Mutating an antibody Fv against a Klebsiella RtcR family protein

The target, from an RNA repair transcriptional activator of the RtcR family in Klebsiella pneumoniae: MMKRSVAIGLSAAHLNRAGRGAARGKKGRASIGLCQQPALLTGRLELIRGNDARDLGLAERIRADIAAVSPHTEVRLQQMELRNPWDFEEVYGALHDFVSAYPFDTEREDYLVHITTGTHVAQICWFLLTEARYLPARLVQTSPSRRK

The starting antibody Fv: VH: EVQLQESGPSLVKPSQTLSLTCSVTGDSITKNIWSWIRKFPGNKLEYMGYIFFNGVTLYHPSLKSRISITRDTSKNQYYLQLNSVTTEDTATYYCASVLKMVWGAGTTVTVSS VL: DIVLTQSPATLSVTPGDSVSLSCRASQSVDENLHWYQQKSHESPRLLIKYTSISVSGIPSRFSGSGSGTDFTLSINSVETEDFGMYFCQQVNLFQDTFGGGTKLEIK

The predicted pose of the binder on its target:
Amino acid sequence: MMKRSVAIGLSAAHLNRAGRGAARGKKGRASIGLCQQPALLTGRLELIRGNDARDLGLAERIRADIAAVSPHTEVRLQQMELRNPWDFEEVYGALHDFVSAYPFDTEREDYLVHITTGTHVAQICWFLLTEARYLPARLVQTSPSRRK
Amino acid sequence: EVQLQESGPSLVKPSQTLSLTCSVTGDSITKNIWSWIRKFPGNKLEYMGYIFFNGVTLYHPSLKSRISITRDTSKNQYYLQLNSVTTEDTATYYCASVLKMVWGAGTTVTVSS
Amino acid sequence: DIVLTQSPATLSVTPGDSVSLSCRASQSVDENLHWYQQKSHESPRLLIKYTSISVSGIPSRFSGSGSGTDFTLSINSVETEDFGMYFCQQVNLFQDTFGGGTKLEIK
């Protein structure tokens, strides 16, 4: 039986504080690159986004870009409210609540957590949650895709 | 105010084990994430590993075969062991709080015959 | 490993000058970059966290900017206590790395 591959990841390092500066086309490249990896065969991406308009706009653009390069990947947007994405207790609590409420189906699906897009705090929190078995997933990092 | 102090030998012979202690005051080691970092001659800094408040460790892959980070919560201390040292392990060793990004003053260890 | 290249290696200035220190990453680190000051025989002192976030107790003349691969620490109107070494650090759960440093010295 071939299980569906499901990735879980953050849309950006600053969920509720859209940064200035970085070119719009460069944000989300790690999530797009994840979905282009044939060895992963990503069937669904749970894309966690912040709650302001810029965060939603980024997440929607990432979804559209994934649809263009991996049309069989279902992208679901998941909202998460973080006031301080560098506060360990707030981030851990938010991620813990997300995974506790998520309907994991390990009979039909394999899960991985894409940590590349998170702050260092979020990466630590994902590691701790996985080590404590609060989610049945493995961690993955991706390098930027080479451009043609 | 969290404070960290490294202690241990200043001279270690090649092939032996380097053992250092970090004493922490002003915070409990069960409430934070702690690390070891070293600075080589020539000012190159190298991250060595973490110990988390639940005791889980993560090590830099280049050191994973030789490094051990442990703790004693009753003494509010955590420790570095680096096995099979060579002269290339001569450095100033720092302990640090990961979440507060506060470092100790460092202790210089020379590996020499 | 992600290589951080700091430039210039040494920067000689007169107190009152405004300066910019560069840190360039070999691949994107998003905003996961910190700046430290270290004076001789002292602990590194955190100046700016996560590219541009101010740190309590650090003078407002220090600021950070950038993203991805190119980062800048700015010191507006250098004071005599600012002379010393400056490092950038990128944070990755398994593989943090540091720049080689910029020495800020009096002209």

The site centred on a largely hydrophobic target helix bearing His120, Gln123, Ile124, Phe127 and Leu128, with Trp86, Phe88 and several loops nearby. Antibody residues are labelled VH or VL below, unlabelled residues belong to the target, and numbering is sequential along each chain. All structures and binding effects here were computed, not measured.

1. The first mutant combined VH Asn54Ala, VH Leu58Ile and VH Leu99Glu, and the modelled interaction got much weaker than at the start. VH Leu58 had rested against Phe127 and VH Leu99 against Phe88, while VH Asn54 only grazed Leu128. The mutant could not be placed reliably on the target. A charge beside the Phe88 ring may have been costly, though that mutation was not tested alone.

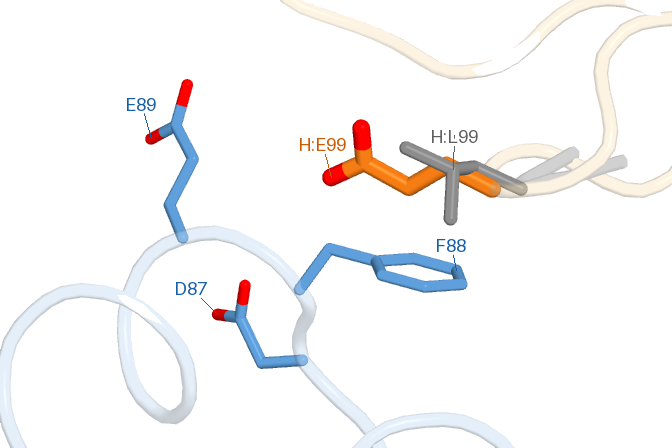
VH Leu99Glu, with the old side chain in gray, the new one in orange, and target Asp87, Phe88 and Glu89 in blue. Dashes in these pictures mark polar contacts in a single prediction; some don't hold up in repeat predictions, and the text doesn't count them.

2. VH Leu58Phe with VL Asn32Tyr also made the modelled interaction much weaker. VL Asn32 had hydrogen-bonded to the Gly118 backbone and lain against Thr119, and VH Leu58 had met Phe127. No dependable structure emerged, but either ring may have been too bulky for its space.

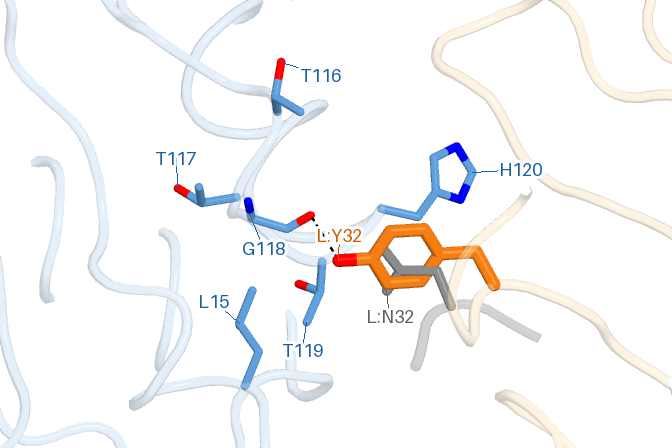
VL Asn32Tyr beside target Thr116, Thr117, Gly118, Thr119 and His120.

3. With VH Val56Asp and VL Leu93Phe, the modelled interaction got weaker. Both original residues had contacted Phe127, and VL Leu93 also touched Ile124 and Gln123, bonding to the latter through its backbone. The new arrangement was uncertain, but this greasy patch plausibly disfavored a carboxylate, a larger ring, or both.

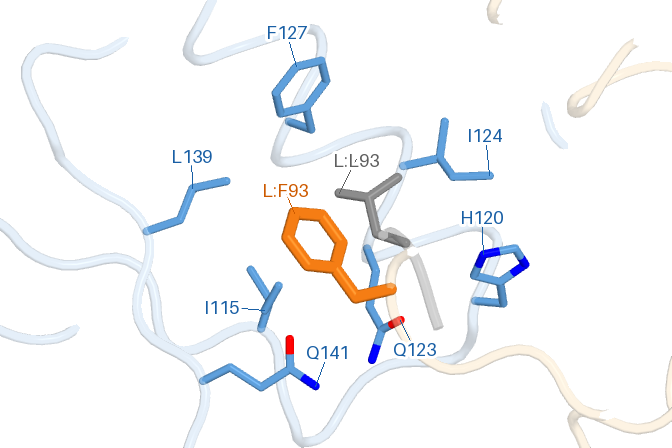
VL Leu93Phe among target Ile115, Gln123, Ile124 and Phe127.

4. Pairing VL Glu31Asn with VL Ile53Leu weakened the modelled interaction, so the starting Fv remained the best design so far. VL Glu31 had hydrogen-bonded to His14, and VL Ile53 had leaned on Trp86. Without a trustworthy model, it was unclear whether lost charge or altered branching mattered.

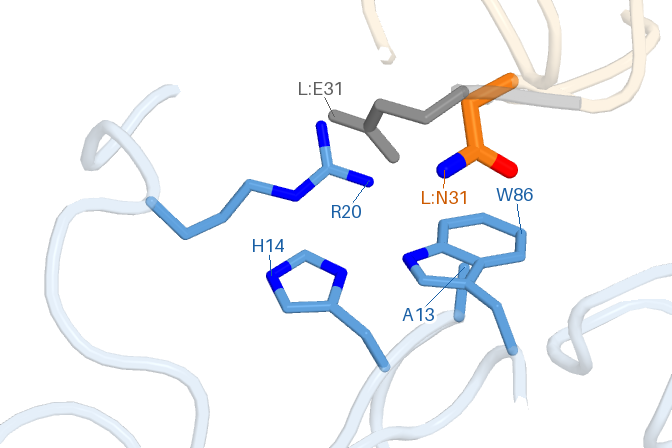
VL Glu31Asn near target His14, Arg20 and Trp86.

5. VH Phe53Leu and VL Ile53Met made the modelled interaction stronger, and both were carried forward. VH Leu53 kept the contact with Phe88 but gave up Leu128, while VL Met53 stayed on Trp86. Elsewhere, VL Leu93 lost touch with Ile124. Flexible methionine may have fitted the indole ring better, but the contacts alone did not explain the gain.

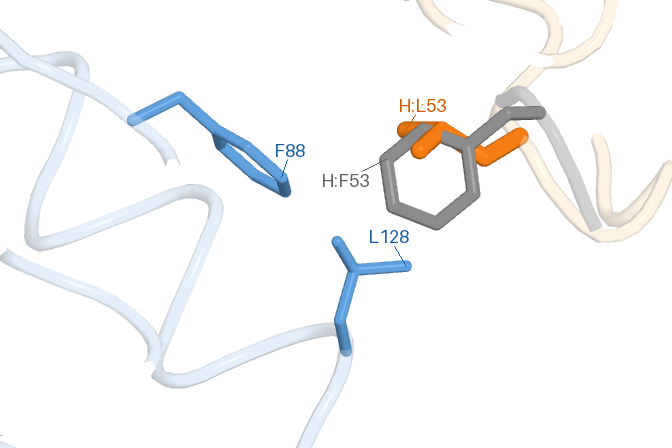
VH Phe53Leu with target Phe88 and Leu128.

6. After VL Asp30Glu, VL Glu31Gly and VL Phe94Leu, the modelled interaction was about the same, and the mutant was set aside. Glycine removed a salt bridge that VL Glu31 made with Lys27 in the best design so far. The Fv shifted, VL Glu30 reached Leu15, and VL Leu94 met Ile124 as well as Phe127. VL Leu93 traded Gln123 and Phe127 for Ile115 and Gln141 as packing partners, and VH Tyr50 lost a hydrogen bond to His120. Gains and losses may have cancelled.

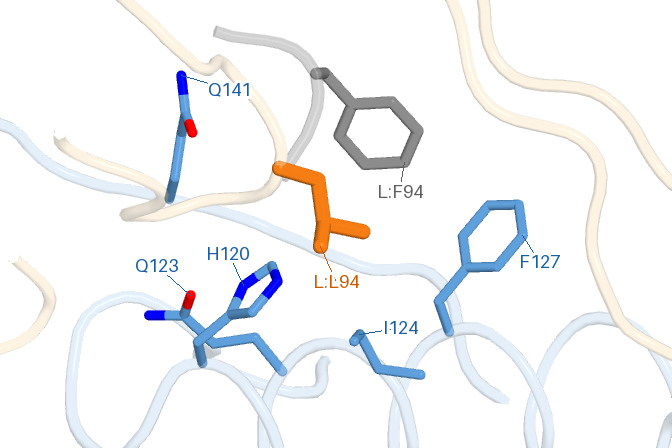
VL Phe94Leu near target Gln123, Ile124 and Phe127.

7. The mutant carrying VH Phe52Arg and VL Leu93Val had a far weaker modelled interaction. VH Phe52 had covered Phe127 and Leu128, and VL Leu93 had sat against Gln123 and Phe127. No clear binding mode was found. Arginine would bring charge to a nonpolar surface, and valine might fall short of leucine's reach.

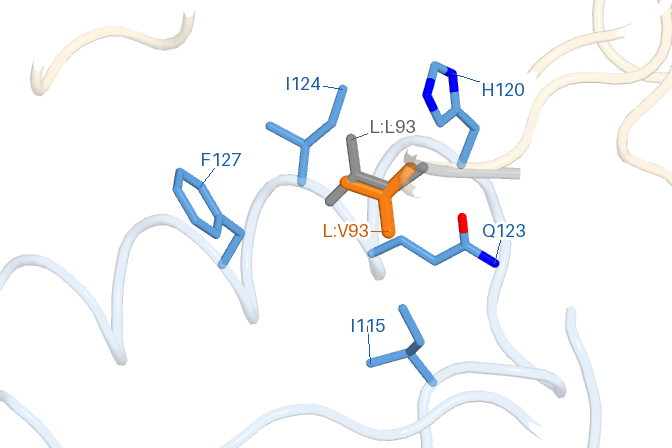
VL Leu93Val with target Ile115, Gln123, Ile124 and Phe127.

8. VH Leu99Tyr together with VL Leu93Ile greatly weakened the modelled interaction. The two leucines had contacted Phe88 and the Gln123–Phe127 face of the helix, respectively, and their replacements could not be located with confidence. Tyrosine may have crowded Phe88, or isoleucine's branching near the backbone may have disturbed the hydrogen bonds from VL Leu93 to Gln123 and Gln141.

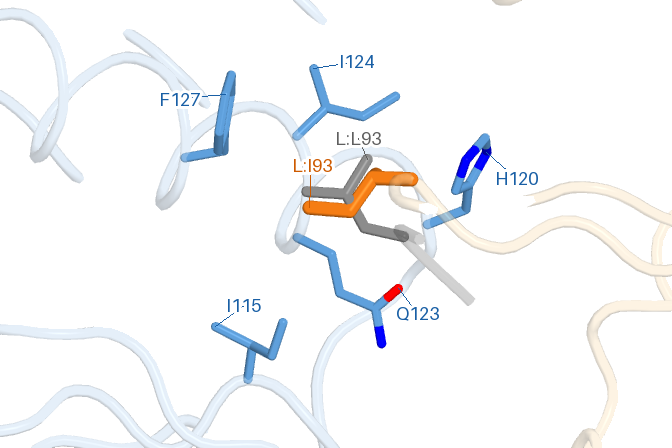
VL Leu93Ile beside target His120, Gln123, Ile124 and Phe127.

9. When VH Phe52Trp, VL Asp30Glu and VL Phe94Ser were combined, the modelled interaction got weaker. Both phenylalanines had pressed on Phe127, whereas VL Asp30 only brushed Thr116. The mutant's placement was unresolved, but serine probably surrendered hydrophobic contact, and tryptophan may have been oversized.

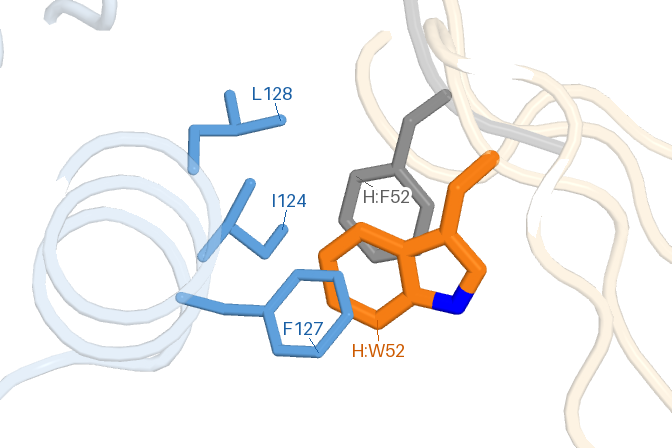
VH Phe52Trp with target Ile124, Phe127 and Leu128.

10. VH Leu53Met and VL Gln95Ala left the modelled interaction essentially unchanged and were not kept. Methionine lay on Phe88 as leucine had, and alanine gave up only a marginal contact with Gln141. This suggested that Phe88 accepted either aliphatic partner.

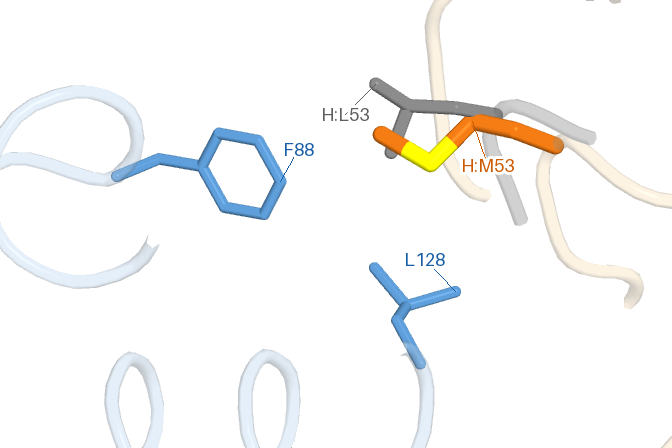
VH Leu53Met near target Phe88 and Leu128.

11. VL Asp30Glu returned alongside VL Phe94Tyr, and the modelled interaction got stronger, making this the best design so far. VL Glu30 skimmed Thr116 and Thr117. VL Tyr94 exchanged firm packing on Phe127 for light contacts with Ile115, Phe127 and Leu139, while VL Leu93 regained Ile124. That recovered packing may have helped, but neither mutation could be credited alone.

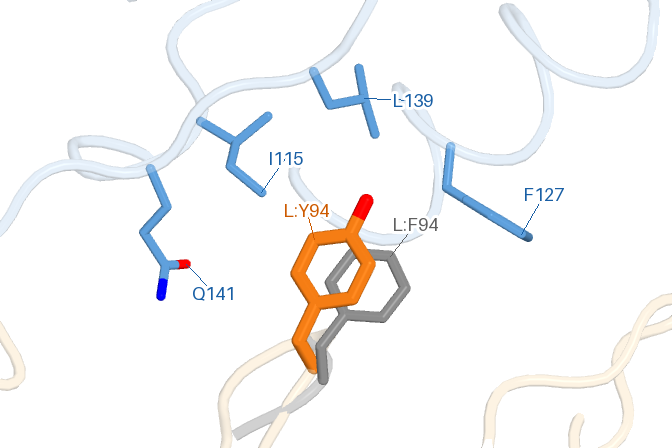
VL Phe94Tyr among target Ile115, Phe127, Leu139 and Gln141.

12. With VH Val98Leu, VL Asn32Ser and VL Asn92Tyr, the modelled interaction became much weaker. VL Asn32 had hydrogen-bonded to the backbone of Gly118 and His120, and VL Asn92 to Gln141, while VH Val98 lightly touched His120 and Ile124. The complex could not be modelled confidently. Serine may have been too short for those backbone bonds, and the two larger residues may have crowded the site.

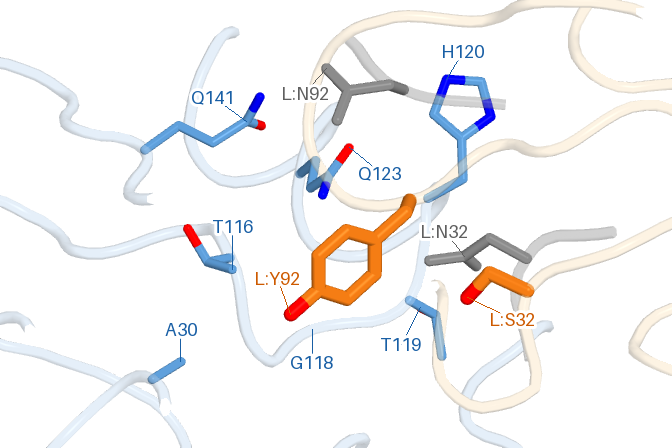
VL Asn32Ser and VL Asn92Tyr, overlaid on the earlier design's pose, with target Gly118, Thr119, His120 and Gln141.

13. VL Glu31Leu, VL Asn92Gly and VL Asp96Ser strengthened the modelled interaction, and all three were retained. VL Glu31 by then had no stable partner, whereas leucine settled against His14. VL Gly92 replaced the Gln141 hydrogen bond with one from its backbone to His120, and VL Ser96 dropped a faint His120 contact. VL Tyr50 also gained contact with Thr119 and a bond to the Val121 backbone. Shedding bulk and charge may have let VL sit closer.

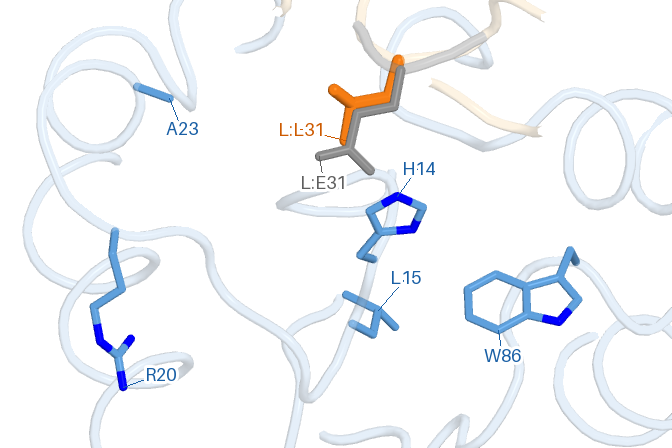
VL Glu31Leu near target His14, Leu15, Arg20 and Trp86.

14. VH Ile33Val, VL Glu30Leu and VL Gln95Thr made the modelled interaction far weaker and were discarded. The shorter VH Val33 no longer held Ile124, VL Leu30 lost glutamate's light contacts with Ala30, Thr116 and Thr117, and VL position 95 stayed unengaged. The Fv shifted, separating VH Leu58 from Phe127 and VL Leu31 from His14. Lost packing was a plausible cause.

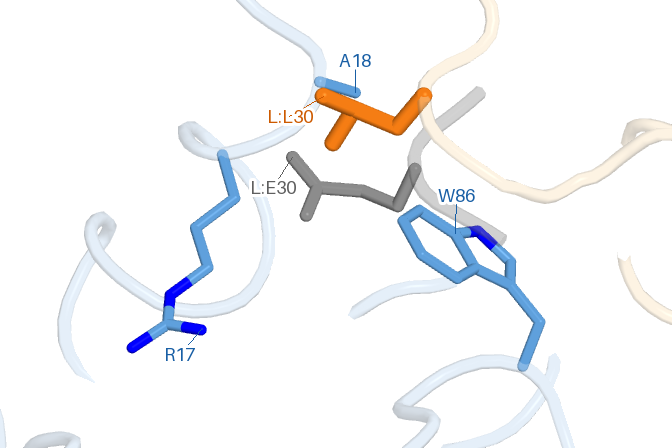
VL Glu30Leu, with the old binder overlaid on the new pose, near target Arg17, Ala18 and Trp86.

The best design overall was mutant 13: VH: EVQLQESGPSLVKPSQTLSLTCSVTGDSITKNIWSWIRKFPGNKLEYMGYIFLNGVTLYHPSLKSRISITRDTSKNQYYLQLNSVTTEDTATYYCASVLKMVWGAGTTVTVSS VL: DIVLTQSPATLSVTPGDSVSLSCRASQSVELNLHWYQQKSHESPRLLIKYTSMSVSGIPSRFSGSGSGTDFTLSINSVETEDFGMYFCQQVGLYQSTFGGGTKLEIK

It carried VH Phe53Leu and, in VL, Asp30Glu, Glu31Leu, Ile53Met, Asn92Gly, Phe94Tyr and Asp96Ser. Its modelled interaction was much stronger than the starting Fv's, with moderate confidence in the predicted interface.

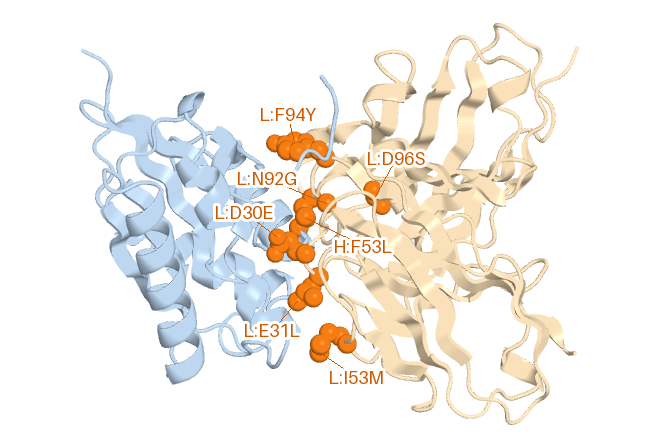
The final complex, with the target in pale blue, the Fv in pale orange, and side chains that differ from the start as orange spheres.

The predictions favored hydrophobic cover for Ile124, Phe127 and Leu128, supplied by VH Ile33, VH Phe52, VH Val56, VH Leu58 and VL Leu93. Aliphatic side chains suited the surrounding rings: VH Leu99 and leucine or methionine at VH 53 on Phe88, VL Met53 on Trp86, and VL Leu31 on His14. Hydrogen bonds from VL Asn32, VL Tyr50, VH Tyr50 and the VL Gly92 backbone held the stretch from Gly118 to Val121. Because mutations always came in groups, the cautions are tentative: the predictions disfavored charges against Phe88 or Phe127, extra bulk or altered branching in the hydrophobic centre, shortening VH Ile33, and replacing VL Asn32 or VL Leu93.